Student: The target is toxin YoeB from the Patescibacteria group.

Target sequence: MNICPLRKDLQKILEKYDIENKFIKQKRLFESDSFYPSLHTEKLQPTHLNIYSFRIDKKYRAIFIVTKNRDAEIIDINMHYQ

Starting binder: SEVEELLAAAKAAAAEPDAKRQLQALKSVLKRLREIRRADPSLKEATKEVEVIGMDNLLNFGYNGNQ

Predicted starting complex, target first:
């Protein structure tokens, strides 16, 4: 599943948290296999909204939706939820 | 074709009424998807709907690809 081009504001967030290289690594894994084990891809609650996440590192996850073209659009970068 | 068979298997797995059998069937489908794409990366677009079916159904059960 391909990841859509990242919004500029989200790119700045990656830079702020110094996780750009980790995101690039995880993006490559996701585009090869969106279920790759180290991604810990999840469907978020409430499940009817069809919002997903994958792991960037131990602190951060990328939040995404699936577009009409069946690509992943990153909509947020959040700290890992417990 | 192999892609058409995989898509049919994905749809059948998603329709499985027993939660345990559904999970097993979806895991099998996603394993086949990975194998097919590894053998022929040009099939990524043609198999994309199988991946979406997996996300819609398998992730509801907390699957993270750890096999």
């Amino acid at each position: 599943m391909n990841i859509c081009p990242l919004r500029k504001d989200l790119q700045k967030i990656l830079e702020k948290y110094d996780i750009e290289n980790k995101f690039i690594k995880q993006k490559r894994l996701f585009e090869s296999d969106s279920f790759y084990p180290s991604l810990h891809t999840e469907k978020l609650q409430p499940t009817h909204l069809n919002i997903y996440s994958f792991r960037i590192d131990k602190k951060y996850r990328a939040i995404f939706i699936v577009t009409k073209n069946r690509d992943a659009e990153i909509i947020d970068i959040n700290m890992h939820y417990q | 074709s192999e892609v058409e068979e995989l898509l049919a298997a994905a749809k059948a797995a998603a329709a499985e009424p027993d939660a345990k059998r559904q999970l097993q069937a979806l895991k099998s489908v996603l394993k086949r998807l990975r194998e097919i794409r590894r053998a022929d990366p040009s099939l990524k677009e043609a198999t994309k709907e199988v991946e979406v079916i997996g996300m819609d159904n398998l992730l509801n059960f907390g699957y993270n690809g750890n096999q």

Tutor: Every structure and effect here comes from computational prediction, with nothing measured in a lab.

Student: What does E51S, in the binder's third helix, do?

Tutor: It is expected to reduce affinity. Glu51 rests against the target's Met1 and Ser34 and hydrogen-bonds to both. Serine is probably too short to do so, and the mutant cannot be placed with confidence.

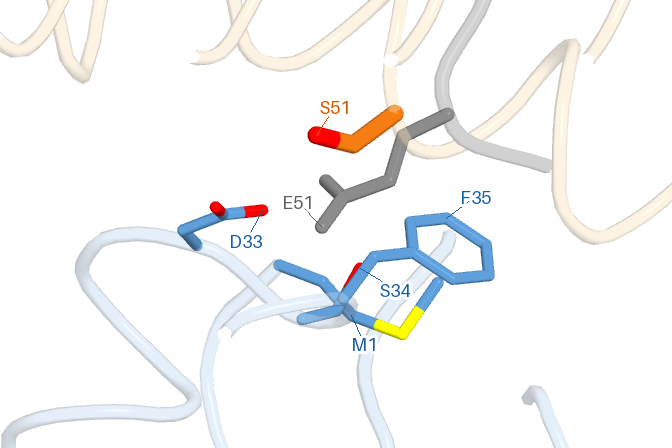
E51S near target Met1 and Ser34, with the old side chain gray, the new one orange and target residues blue. Dashes in these pictures mark polar contacts in a single prediction; the text goes by what most predictions agree on, which may be fewer bonds.

Student: And N64K, in the loop at the binder's end?

Tutor: Predicted affinity stays about level. Asn64 lies against the target's His40, while lysine forms a salt bridge with Glu42 instead, apparently an even trade. The starting design remains the template.

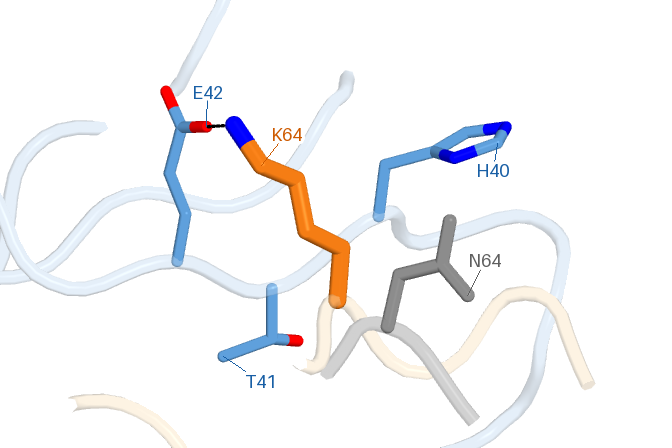
N64K beside target His40 and Glu42.

Student: What about E51Y?

Tutor: Reduced affinity is expected, and the binding pose becomes uncertain. Tyrosine has reach, but its bulky ring presumably cannot reproduce the carboxylate's hydrogen bonds.

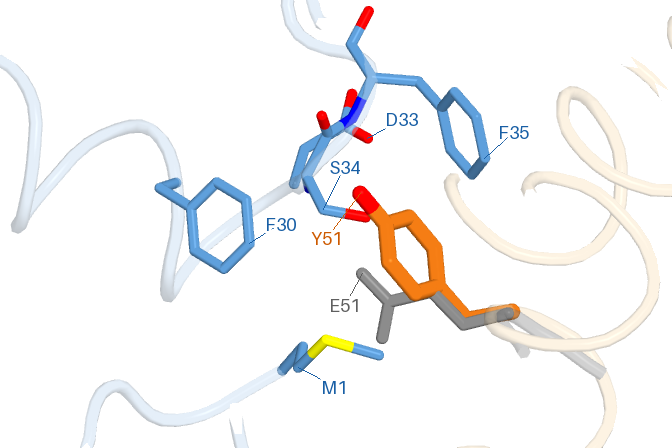
E51Y laid onto the earlier design's pose, near target Met1 and Ser34.

Student: How does Y63W fare?

Tutor: It makes little difference to predicted affinity. Either ring at this loop position leans on the target's Phe35, and the larger one finds no new partner.

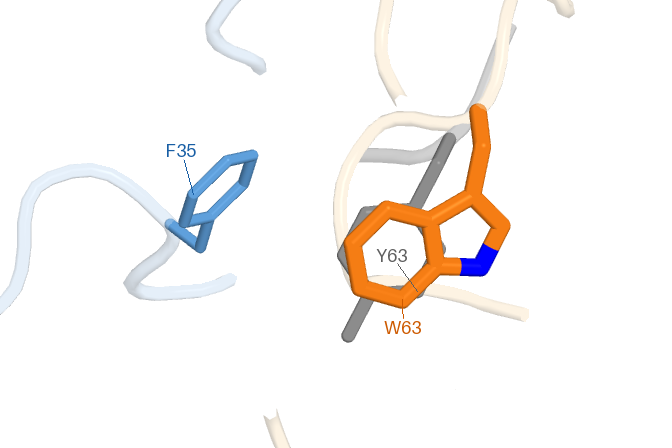
Y63W beside target Phe35.

Student: And E51A?

Tutor: This edit is expected to reduce affinity. Alanine's side chain cannot hydrogen-bond to the target's Met1 or Ser34, and no reliable pose emerges.

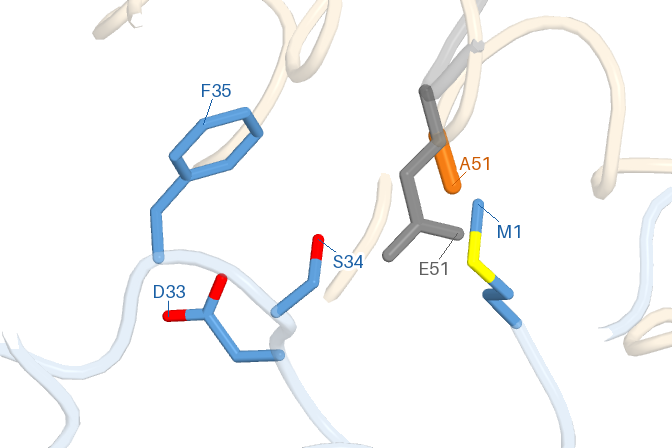
E51A near target Met1 and Ser34.

Student: What happens with L33W, in the second helix?

Tutor: It is expected to enhance affinity greatly, and the mutant becomes the template. Leu33 has no consistent contact, whereas tryptophan reaches the target's Asp33 and Phe35. Binder Arg34 and Arg37 also gain hydrogen bonds to the target backbone, at Phe35 and Ser32 respectively. The broad ring seems to seat this helix, outweighing the packing lost on target Ser34 and His40.

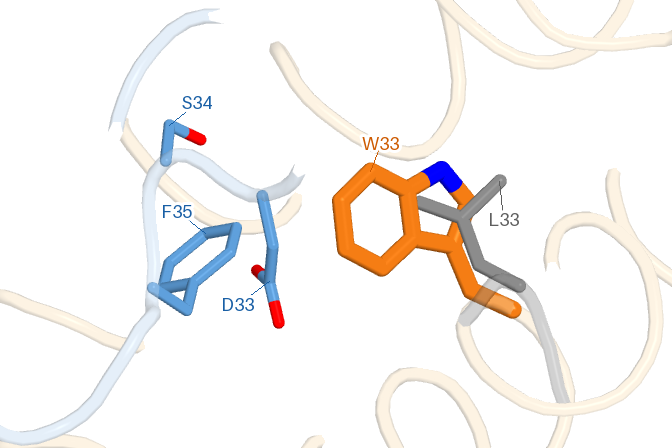
L33W beside target Asp33 and Phe35.

Student: With Trp33 in place, what does L59F do?

Tutor: The prediction is reduced affinity. Leu59, in the third helix, nestles among the target's Phe35, Thr41, Glu42 and Tyr52. Phenylalanine lies against Lys43 and Thr47 instead, suggesting that the ring fits leucine's spot poorly.

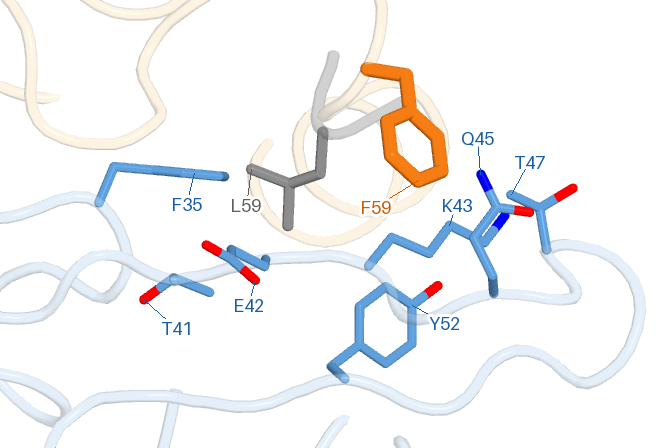
L59F with target Phe35, Lys43, Thr47 and Tyr52.

Student: And E51I?

Tutor: It is expected to reduce affinity sharply, and the pose is left in doubt. Isoleucine offers hydrophobic surface but cannot replace the hydrogen bonds to the target's Met1 and Ser34.

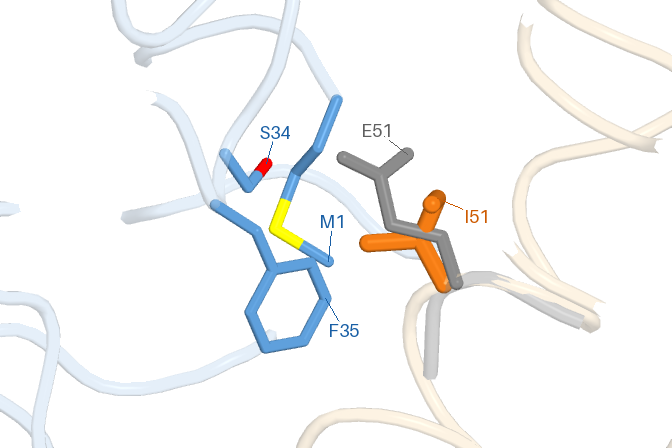
E51I near target Met1, Ser34 and Phe35.

Student: What about D56N, in the third helix?

Tutor: Enhanced affinity is expected, so the edit joins Trp33 in the template. Asparagine keeps both the hydrogen bond to target Tyr52 and the backbone hydrogen bond to Lys43. Binder Lys48 gains contact with target Met1, while binder Met55 adds packing on target Thr41 and a backbone hydrogen bond to Tyr52. Shedding the negative charge may let the helix settle more snugly.

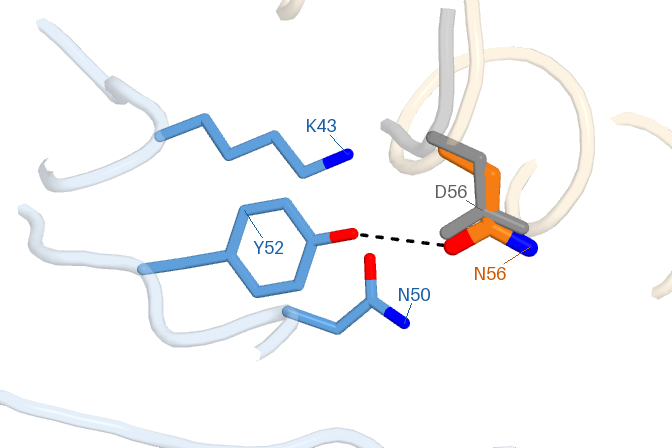
D56N beside target Lys43 and Tyr52.

Student: How does E51Y behave on this template?

Tutor: A large reduction in affinity is predicted, again without a dependable pose. Small, branched and aromatic replacements all fall short, which points to a need for glutamate's hydrogen bonds, and perhaps its charge near the target's amino terminus.

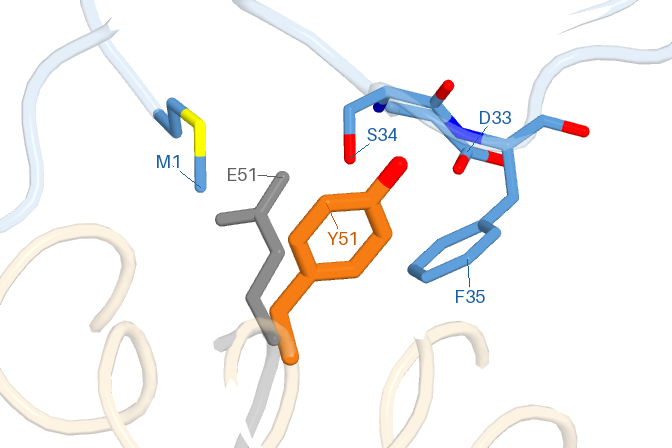
E51Y laid onto the earlier design's pose, near target Met1, Ser34 and Phe35.

Student: And L59F on this template?

Tutor: Here it is expected to reduce affinity strongly. Yet the ring keeps leucine's current target partners, Phe35, Lys43 and Tyr52, and adds Thr41 and Glu42. The contacts alone do not explain the loss.

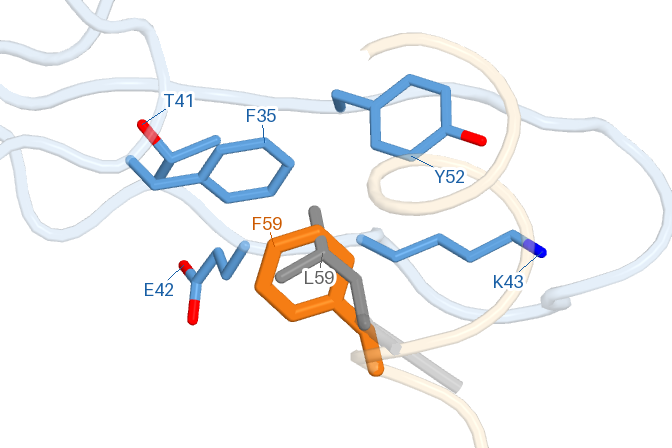
L59F among target Phe35, Thr41, Glu42, Lys43 and Tyr52.

Student: What does R37A do in the second helix?

Tutor: Predicted affinity is much reduced. The hydrogen bond to the target's Ser32 backbone disappears, and binder Trp33 and Arg34 lose their packing on target Phe35 and Asp33, respectively. Some contacts form elsewhere, but Arg37 seems to hold its neighbours in position.

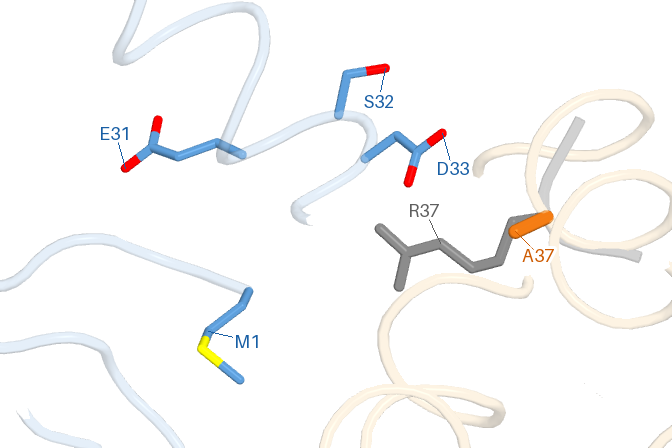
R37A near target Glu31, Ser32 and Asp33.

Student: And M55N, in the third?

Tutor: That is expected to reduce affinity severely. Met55 sits in a largely hydrophobic patch formed by the target's Met1, Phe30, Phe35, Thr41, Tyr52 and Phe64. Short, polar asparagine probably cannot fill it, and the mutant has no convincing placement.

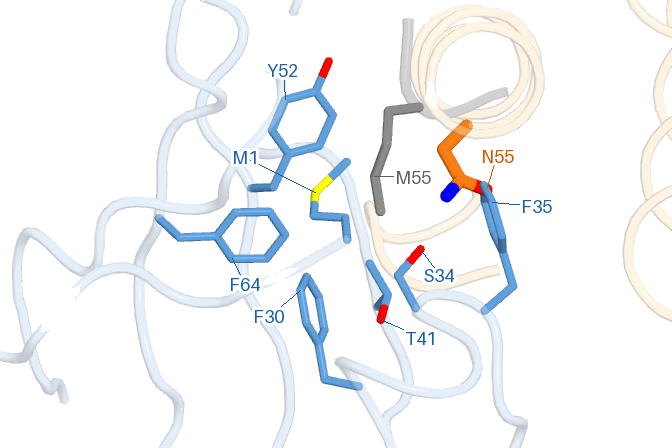
M55N laid onto the earlier design's pose, among target Phe30, Phe35, Tyr52 and Phe64.

Student: What comes of N60Y, farther along that helix?

Tutor: Greatly reduced affinity is the prediction. Asn60 lies against the target's Lys43 and hydrogen-bonds to it, while tyrosine only grazes Gln45 and Thr47. Binder Leu59 also loses touch with target Phe35 and Tyr52, so the ring may shift this end of the helix.

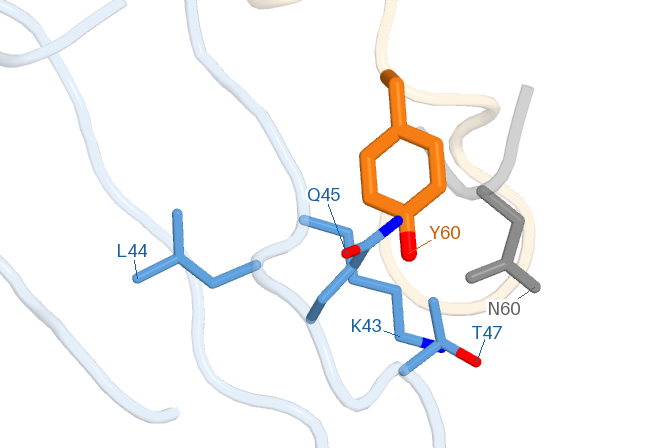
N60Y with the old binder laid onto the new pose, near target Lys43, Gln45 and Thr47.

Student: How about L59A?

Tutor: It is expected to reduce affinity substantially. Alanine makes no lasting target contact, and binder Asn60 loses its hydrogen bond to target Lys43. Binder Leu58 picks up target Phe35 and Thr41, evidently without compensating. Taken with phenylalanine, this suggests that leucine's size and shape matter.

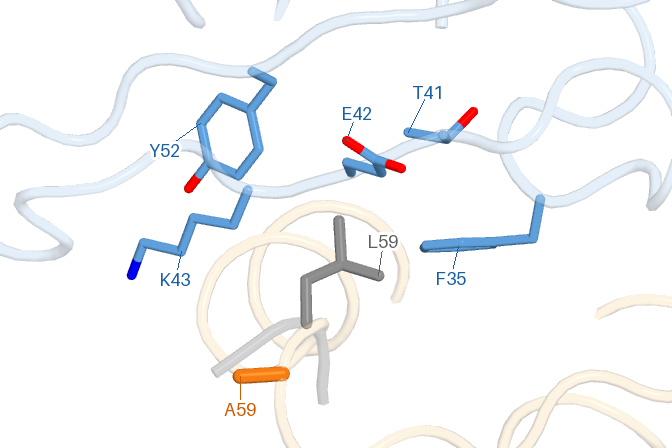
L59A with target Phe35, Lys43 and Tyr52.

Student: And R37Y?

Tutor: Expected affinity is heavily reduced. Tyrosine still hydrogen-bonds to the target's Ser32 backbone, so that bond alone seems insufficient. As with alanine, binder Trp33 comes off target Phe35 and binder Lys48 off target Met1. Arginine's length or charge may support the wider arrangement.

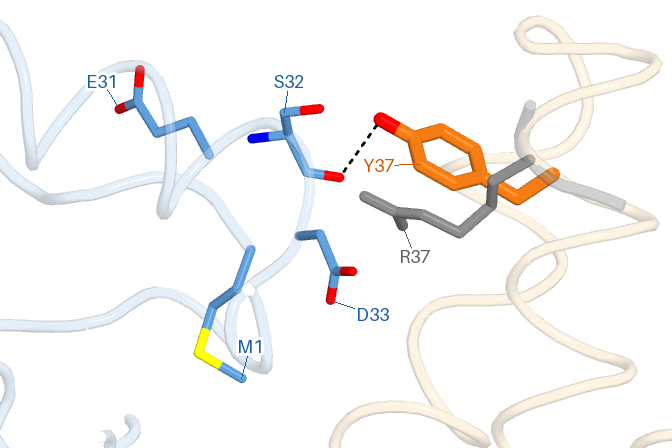
R37Y near target Glu31, Ser32 and Asp33.

Student: What does E49R do in the third helix?

Tutor: Affinity is expected to stay about the same, and the template keeps Glu49. A salt bridge with the target's Arg70 gives way to two neighbouring positive charges, though the side chains still touch. That charge pair apparently contributes little.

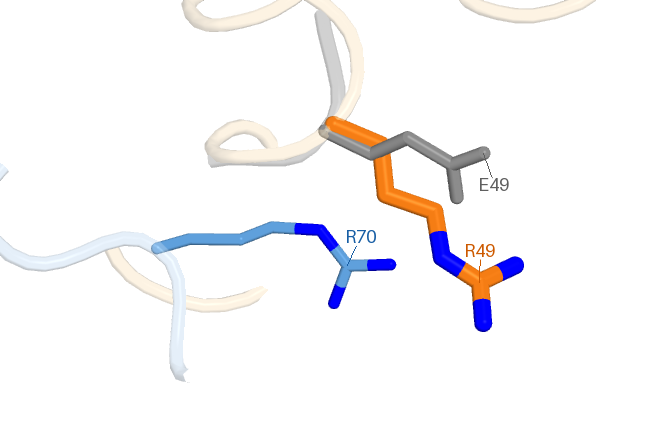
E49R beside target Arg70.

Student: And G54L, in the same helix?

Tutor: It is expected to enhance affinity and is carried into the template. Gly54 hardly reaches the target's Phe35, whereas leucine rests against it. Covering more of that ring is the likely benefit, and leucine also favors a helix more than glycine does.

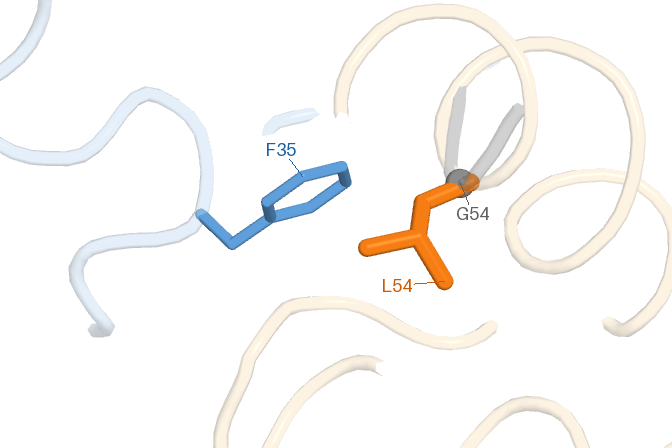
G54L beside target Phe35.

Student: What about N56V?

Tutor: Predicted affinity is essentially unchanged, so Asn56 stays. Valine keeps the backbone hydrogen bond to the target's Lys43 but loses the bond to Tyr52. That bond looks dispensable, which fits the idea that D56N helps by removing a charge.

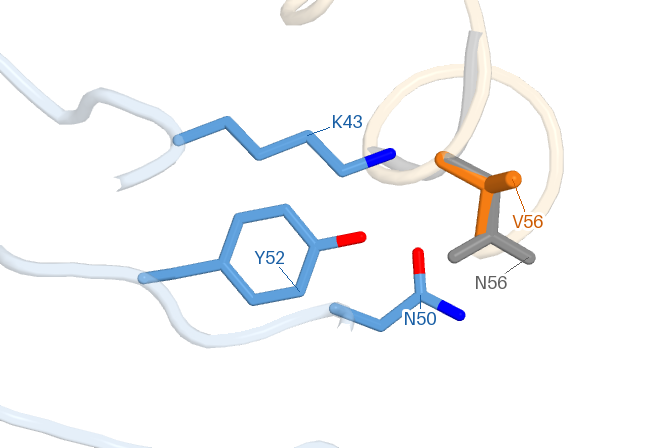
N56V beside target Lys43 and Tyr52.

Student: Which design is best overall?

Tutor: The one carrying L33W+G54L+D56N, which together are expected to enhance affinity greatly over the start. Its interface is predicted with confidence.

Final binder: SEVEELLAAAKAAAAEPDAKRQLQALKSVLKRWREIRRADPSLKEATKEVEVILMNNLLNFGYNGNQ

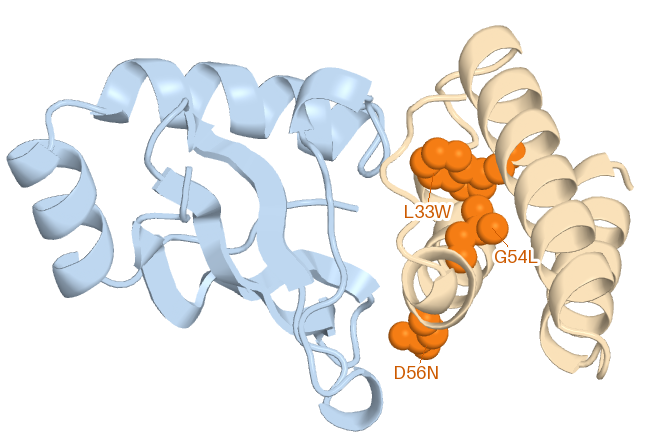
The final complex, with the target pale blue, the binder pale orange and the side chains from L33W+G54L+D56N as orange spheres.

Student: So what does this target want from a binder?

Tutor: The predictions favor hydrophobic side chains around the target's Phe35: a broad ring at binder position 33, leucines at 54 and 59, and methionine at 55 reaching toward target Tyr52 and Phe64. Around that core they favor the binder's hydrogen-bonding Glu51, Arg37 and Asn60, and an uncharged residue at 56.

Binder positions 49, 63 and 64 tolerate the one replacement each receives. The predictions argue against replacing Glu51 or Arg37, putting a short polar residue at 55, shrinking Leu59, or placing an aromatic ring at 59 or 60.